The target was the glutathione-dependent formaldehyde-activating enzyme from Paracoccaceae, or possibly one domain of it. Its binding site spanned strands, the loops beside them and a helical stretch near the C-terminus. The partner was a 76-residue minibinder with three helices.

Target sequence: MATKTGHCLCGAVRITVQDTGHGLHACHCGTCRRWSGLSFVGFGVAGANLTIEGQESVACYTSSDWAERCFCRICGSTLWYHLTIPDQEHSHFIAAGLMDDLSGMVLETEMFIDRKPDAFAFAGETVKMTEADFLASVSAEPQDASPRE

Starting binder: GKNAEYNIAEMVALAIKFVKAIKAKRKARGEDSDDEEEEEEKLLAQFLLFLSYMYGLTPEEMAEIRREVLRELRAQ

Modelled complex:
């Protein structure tokens, strides 16, 4: 298990992560695009494996009853998405761009691939899920994680 | 995929807690749903999306968790 570090653009928010072997995942939905400037690429970290410094510089947008999307209040860097439910707020979906070194991390999945513009493509093999693929697996379209813009 | 760090039964338990916590929060605010089963399904879909980001769940795994959670919630 490797220790990895990262920080926002201005350095006010800094993280230390114990790598648990999870790869990178992309979301092409409209909510992620508006939040992060384009497709959001990140990885999940359980709270026991994550240390955050500079929390006073973290600002969060409460987008639903269950989650926040956070950014640095000084430089605007996209940071993470996390749940706000008691006993479940400790796991974070971290923006990959914060990391000092992404060596050894592989992009594994692309969610809502039907929402990705033709202007770009990620290299390598990924598991690709359309909105229809996700709906088939969960039988309903989520309101707040909606691929709608 | 790389799923050595999770257990389906644990995910089911977490999903049940998530759904119940949000329903309780909404009820405390006077925001009860007229269609409780629809609300549960929508909330569960949100949690499954979160789990897919955390652990890279396959569609099969998501469907299994969904079936077990709904079975538990509706056995009451």
């Amino acid at each position: 298990m490797a220790t990895k570090t990262g920080h926002c653009l201005c350095g006010a928010v800094r993280i230390t992560v114990q790598d648990t072997g999870h790869g990178l995942h992309a979301c092409h939905c409209g909510t992620c695009r508006r939040w992060s400037g384009l497709s959001f690429v990140g990885f999940g970290v359980a709270g026991a494996n994550l240390t955050i410094e500079g929390q006073e510089s973290v600002a969060c947008y409460t987008s639903s009853d269950w989650a926040e999307r956070c950014f640095c209040r000084i430089c605007g860097s996209t940071l993470w998405y996390h749940l706000t439910i008691p006993d479940q707020e400790h796991s974070h979906f971290i923006a990959a761009g914060l990391m000092d070194d992404l060596s050894g991390m592989v992009l594994e999945t692309e969610m809502f691939i039907d929402r990705k513009p033709d202007a770009f493509a990620f290299a390598g093999e990924t598991v690709k899920m359309t909105e229809a693929d996700f709906l088939a697996s969960v039988s309903a379209e989520p309101q707040d994680a909606s691929p709608r813009e | 995929g790389k799923n050595a760090e999770y257990n389906i039964a644990e995910m089911v338990a977490l999903a049940i807690k998530f759904v119940k916590a949000i329903k309780a929060k909404r009820k405390a605010r006077g925001e009860d749903s007229d269609d409780e089963e629809e609300e549960e399904e929508k909330l569960l879909a949100q949690f499954l999306l979160f789990l897919s980001y955390m652990y890279g769940l396959t569609p099969e795994e998501m469907a299994e968790i969904r079936r077990e959670v709904l079975r538990e919630l509706r056995a009451q």

Every structure here is a model, and every rise, fall or standstill in binding was calculated, not measured. At the outset, the binder's first helix lay along target D65, W66, I85 and Q88. Its second met hydrophobic residues including target L83, F93 and M111, and its third reached target F134 and V138. Each variant applied swaps to the incumbent, the best binder up to that point.

With E5V+L43D+F47E+R66I, computed binding went down sharply. Binder L43 had rested against target W66 and F47 against target L83 and Q88, while R66 had hydrogen-bonded to the backbone of target V138. The variant could not be placed reliably. Putting carboxylates against nonpolar surface was a plausible cause, though no swap was tested alone.

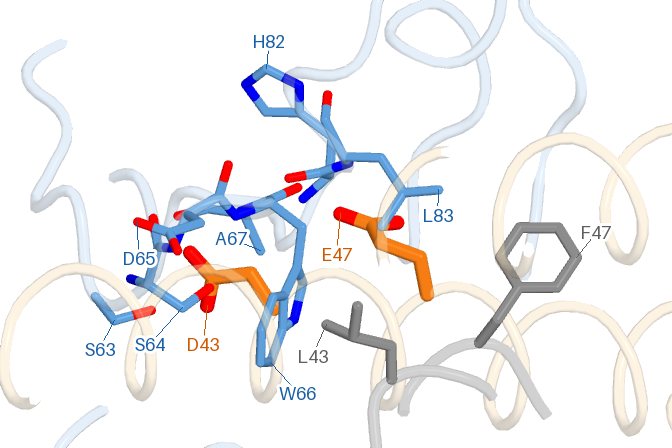
F47E and L43D are overlaid on the earlier pose near target D65, W66 and L83, with old side chains gray, new ones orange and target residues blue. Dashes in these pictures mark polar contacts in a single prediction; only those that persist from model to model count as bonds in the text.

L49I+G56Q also sent computed binding far down. Binder L49 had nestled among target M111, F112 and F134, whereas G56 only grazed target H25. Isoleucine branches closer to the backbone than leucine, and glutamine lacks glycine's freedom in a loop. Either might have mattered, but there was no trustworthy pose to judge from.

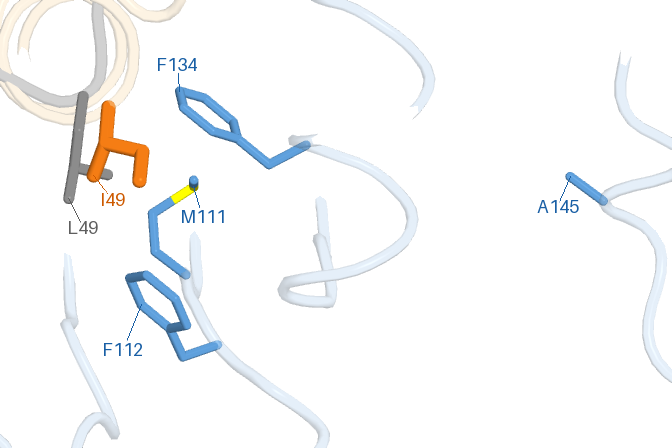
L49I is shown beside target M111, F112 and F134.

For R26M+F50H, computed binding went down. Methionine lost the salt bridge that binder R26 had made with target D65. Histidine still touched target Y81 and L83, but brought a more polar ring to those hydrophobic neighbors. Binder L43 also lost touch with target W66, so the cost may have been shared across the interface.

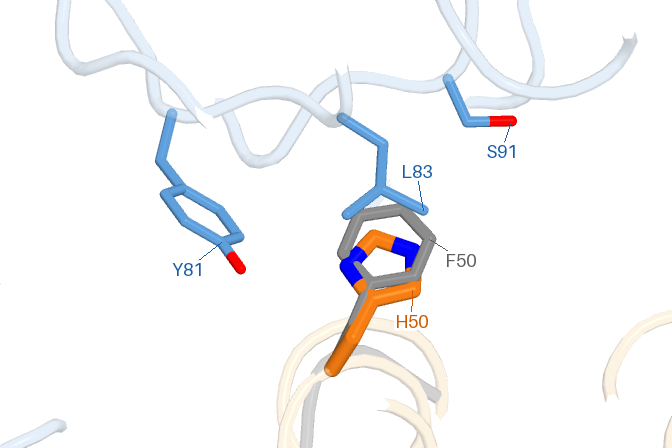
F50H is shown with target Y81, L83 and S91.

Computed binding dropped steeply with F18Y+S52A, and the binder's position became uncertain. Binder F18 had sat against target W66, L83 and I85, while S52 merely brushed target H25 and M111. Tyrosine's added hydroxyl was the likelier suspect, since burying one without a hydrogen-bond partner is costly.

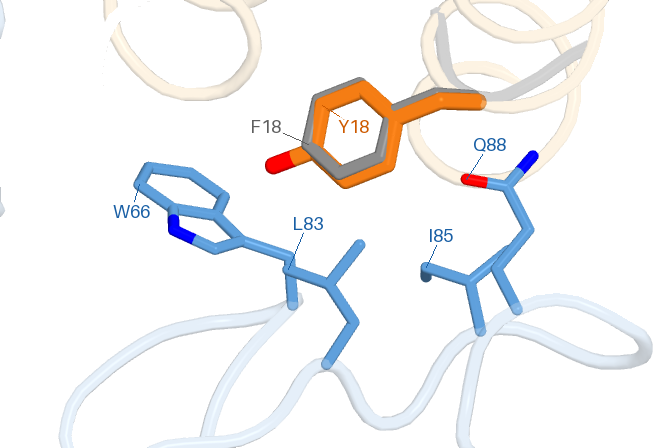
F18Y is laid onto the earlier pose among target W66, L83, I85 and Q88.

L43Q+L48P brought another large fall in computed binding, with no dependable model of the complex. The leucines had covered target W66 and V138, respectively. Glutamine is more polar, and proline, lacking a backbone NH, may have disrupted the second helix that carried so much of the interface.

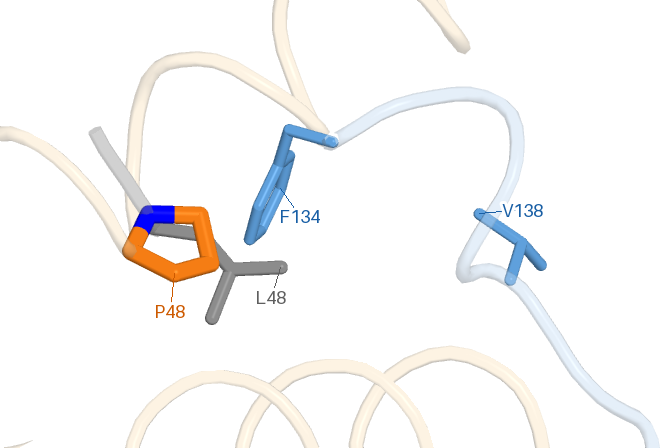
L48P is shown near target F134 and V138.

Under E5D+F18W+R29T+L49M, computed binding went down heavily. The swaps enlarged the ring facing target W66, removed binder R29's salt bridge to target D65, and put a more flexible chain against target M111, F112 and F134. The pose was too uncertain to show which did the harm.

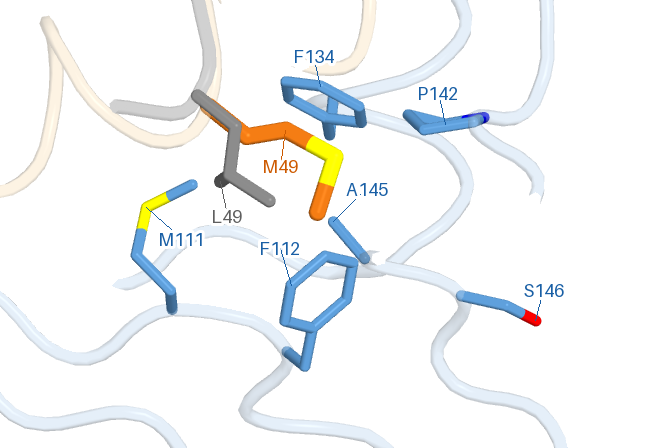
L49M is superimposed on the earlier pose beside target M111, F112 and F134.

With L14R+K25R, computed binding went up, and the variant became the incumbent. Binder R14 kept the backbone hydrogen bond to target Q88 and added a bond that leucine's side chain could not offer. Binder K25 had bonded to the backbone of target D65, and R25 reached that of target T84 as well. Arginine's broad donor group seemed to suit these polar loop edges, although the pair shared the credit.

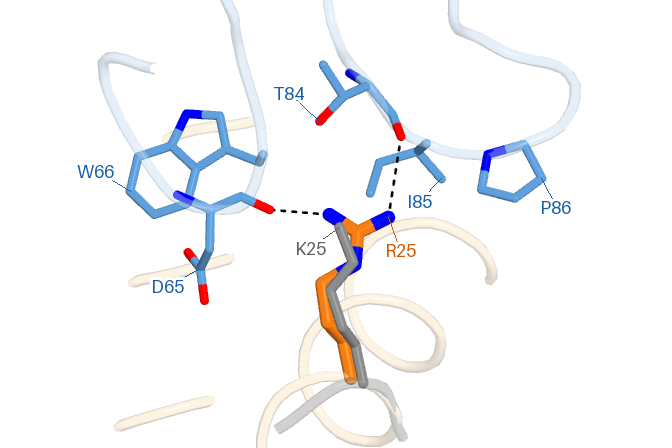
K25R is shown with target D65, W66, T84 and I85.

F18Y+R25F+L43F+Y55E drove computed binding far down and yielded no credible pose. Phenylalanine could not make binder R25's hydrogen bonds to target D65 and T84. The variant also repeated the tyrosine at 18, added bulk beside target W66, and replaced the ring touching target H22 with an acid. Any of these could have contributed.

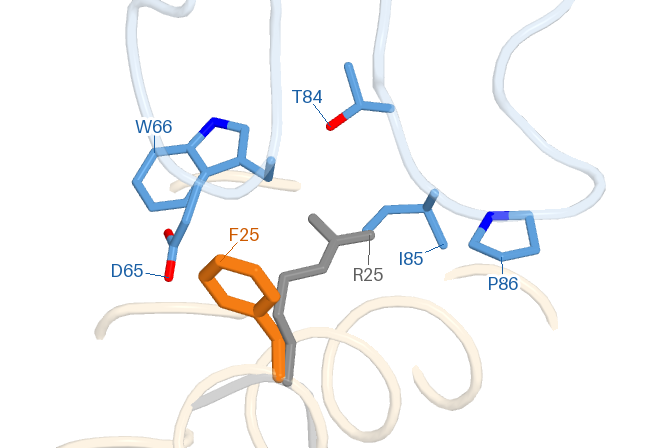
R25F is overlaid on the earlier pose near target D65, T84 and I85.

Computed binding rose with E60N+A63R, which was carried forward. Binder E60 had made no lasting contact, and A63 had scarcely reached target S137. Now N60 lay against target P142 and Q143, bonding to the latter's backbone, while R63 bonded to the backbone of target S137 and stretched along V138, A140 and P142. This wider grip apparently outweighed small losses on the second helix, such as binder L49's contact with target F112.

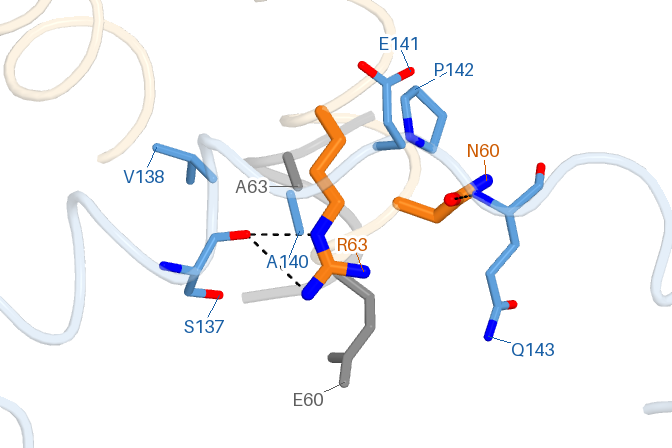
A63R and E60N are shown along target S137, V138 and A140 through Q143.

A21T+D32Y+Q46R+P59L took computed binding up again and supplied the next incumbent. Binder R46 kept glutamine's contact with target W66, reached F112 and formed a salt bridge with E131. Binder L59 met target S137 and V138, where proline had had no stable partner. In the first helix, T21 stayed against target I85, and the unchanged K17 gained contacts with target I85 and P86. Binder Y32, like the aspartate before it, did not engage the target. Several swaps could therefore have helped.

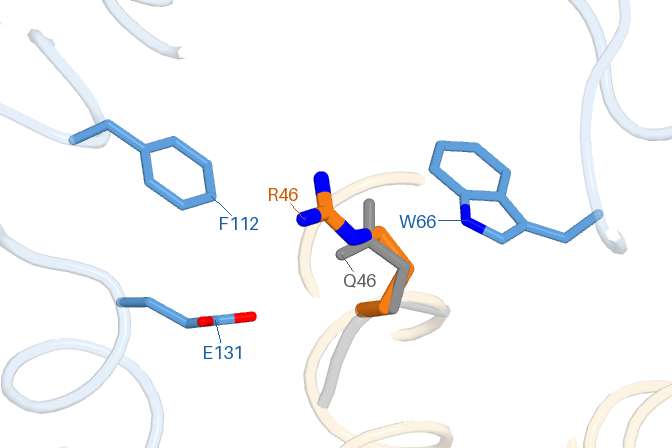
Q46R is shown with target W66, F112 and E131.

N3S+R46M left computed binding about level, and the incumbent stayed. Binder position 3 had no persistent contact either way. Methionine at 46 retained target W66 but gave up F112 and the salt bridge to E131, suggesting that this charge pair was not essential to the preceding gain.

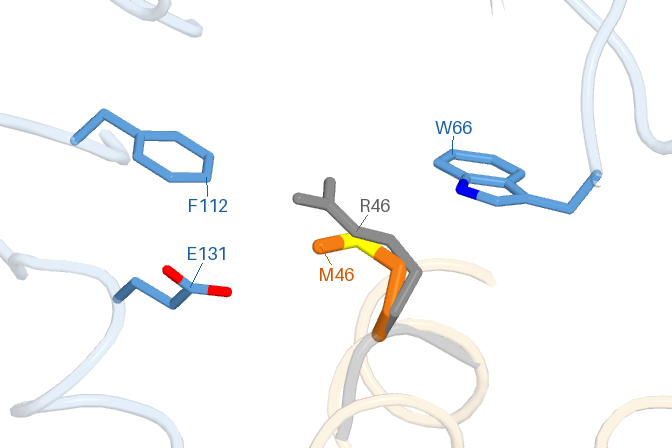
R46M is shown beside target W66, F112 and E131.

With E41L+Y55W+L59F+R63Y, computed binding went down. Binder L41 was not in regular contact, and W55 touched target A46 as tyrosine had. Binder F59 kept target S137 but lost V138. Binder Y63 still lay along target A140 through P142, but lost V138 and the bond to the S137 backbone, and N60's bond to target Q143 also disappeared. Rigid rings seemed to follow this stretch less well than leucine and arginine.

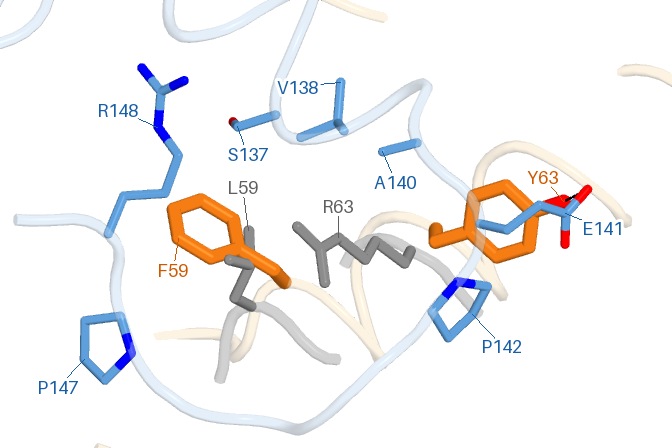
R63Y and L59F are shown near target S137, V138 and A140 through P142.

Computed binding barely moved with S52R+M54L, which was not adopted. Binder R52 only skimmed target T109. Binder L54 preserved methionine's contacts with target G44, V45, S91 and F93, lost H92, and gained a backbone hydrogen bond to target H22. This hollow appeared to accept either aliphatic chain.

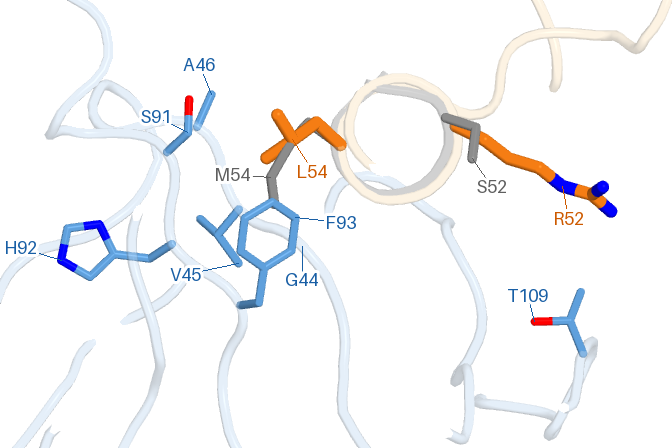
M54L and S52R are shown with target G44, V45, S91, F93 and T109.

N3S+F50L likewise held computed binding roughly steady and left the incumbent in place. Binder F50 had touched target Y81, L83 and S91, whereas leucine kept Y81 and shifted to W66 and F93. Set beside the earlier histidine variant, this hinted that nonpolar character mattered more here than a ring, though that variant had also lost a salt bridge.

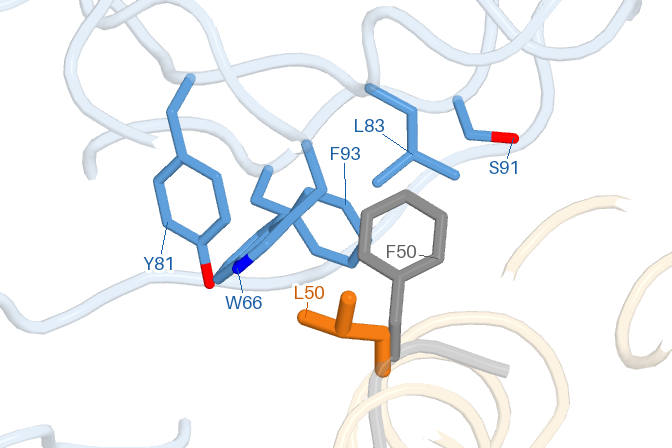
F50L is shown among target W66, Y81, L83, S91 and F93.

F18L+R25S+L48F+R66I pulled computed binding down severely, and no convincing complex emerged. The swaps shrank the side chain against target W66, L83 and I85 and enlarged the one against V138. They also removed the arginines that had bonded to target D65, T84 and S139. Every variant altering binder F18 had fared badly, but always with other swaps present.

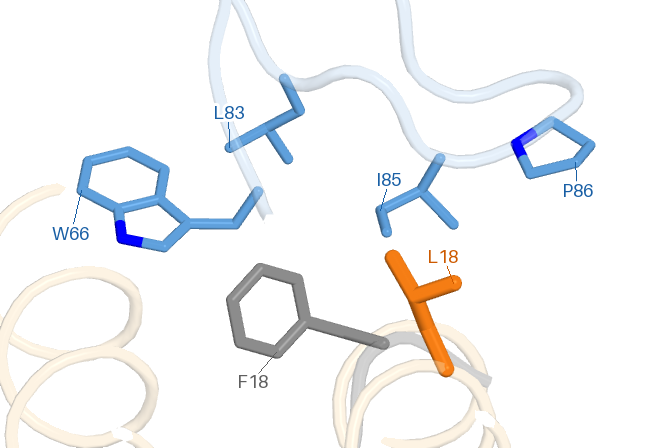
F18L is placed on the earlier pose near target W66, L83 and I85.

For K17T+F50L, computed binding was essentially unchanged, so neither swap was kept. Binder L50 again touched target W66, Y81 and F93. Threonine lost binder K17's salt bridge with target D87 and its bond to the P86 backbone. Since F50L had been tolerated before, these lysine contacts appeared dispensable.

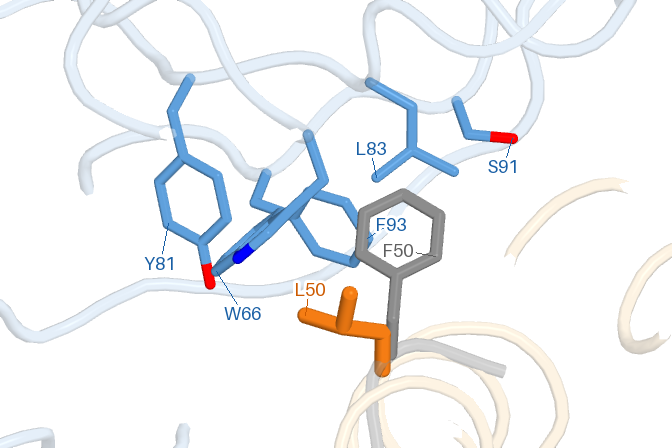
F50L is shown with target W66, Y81, L83 and F93.

The best design overall carried L14R+A21T+K25R+D32Y+Q46R+P59L+E60N+A63R. Its computed binding was far above that of the start, and its interface was modelled with confidence.

Final binder: GKNAEYNIAEMVARAIKFVKTIKARRKARGEYSDDEEEEEEKLLARFLLFLSYMYGLTLNEMREIRREVLRELRAQ

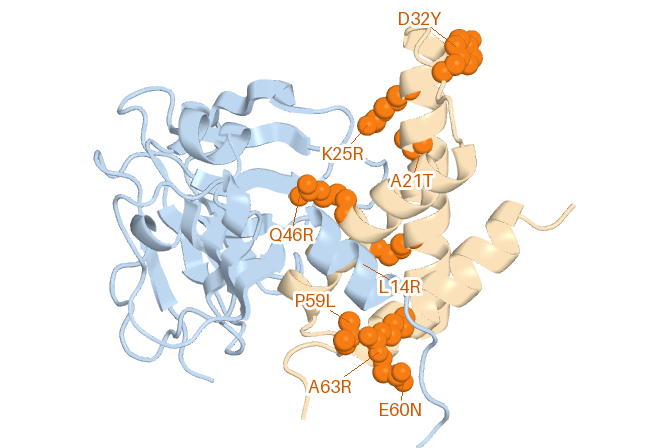
The whole final complex shows the target in pale blue and the binder in pale orange, with side chains that differ from the start as orange spheres.

For this target, the predictions favored a hydrophobic center bordered by hydrogen-bond donors. In the center, they favored keeping binder F18 against target W66, L83 and I85, along with nonpolar side chains at binder 43 and 47 and leucines at 48 and 49. Binder 50 accepted phenylalanine or leucine, and 54 methionine or leucine.

At the border, the favored design had arginines at binder 14 and 25 for target Q88, D65 and T84, with R26 and R29 paired to target D65. Binder L59, N60, R63 and R66 held the target from S137 to Q143. Salt bridges from binder 17 and 46 looked optional. With the caution that swaps always came in groups, the predictions argued against acids in the hydrophobic center, proline in the second helix, reshaping binder 18 or 49, stripping the donors from 25 and 66, and aromatic rings at 59 and 63.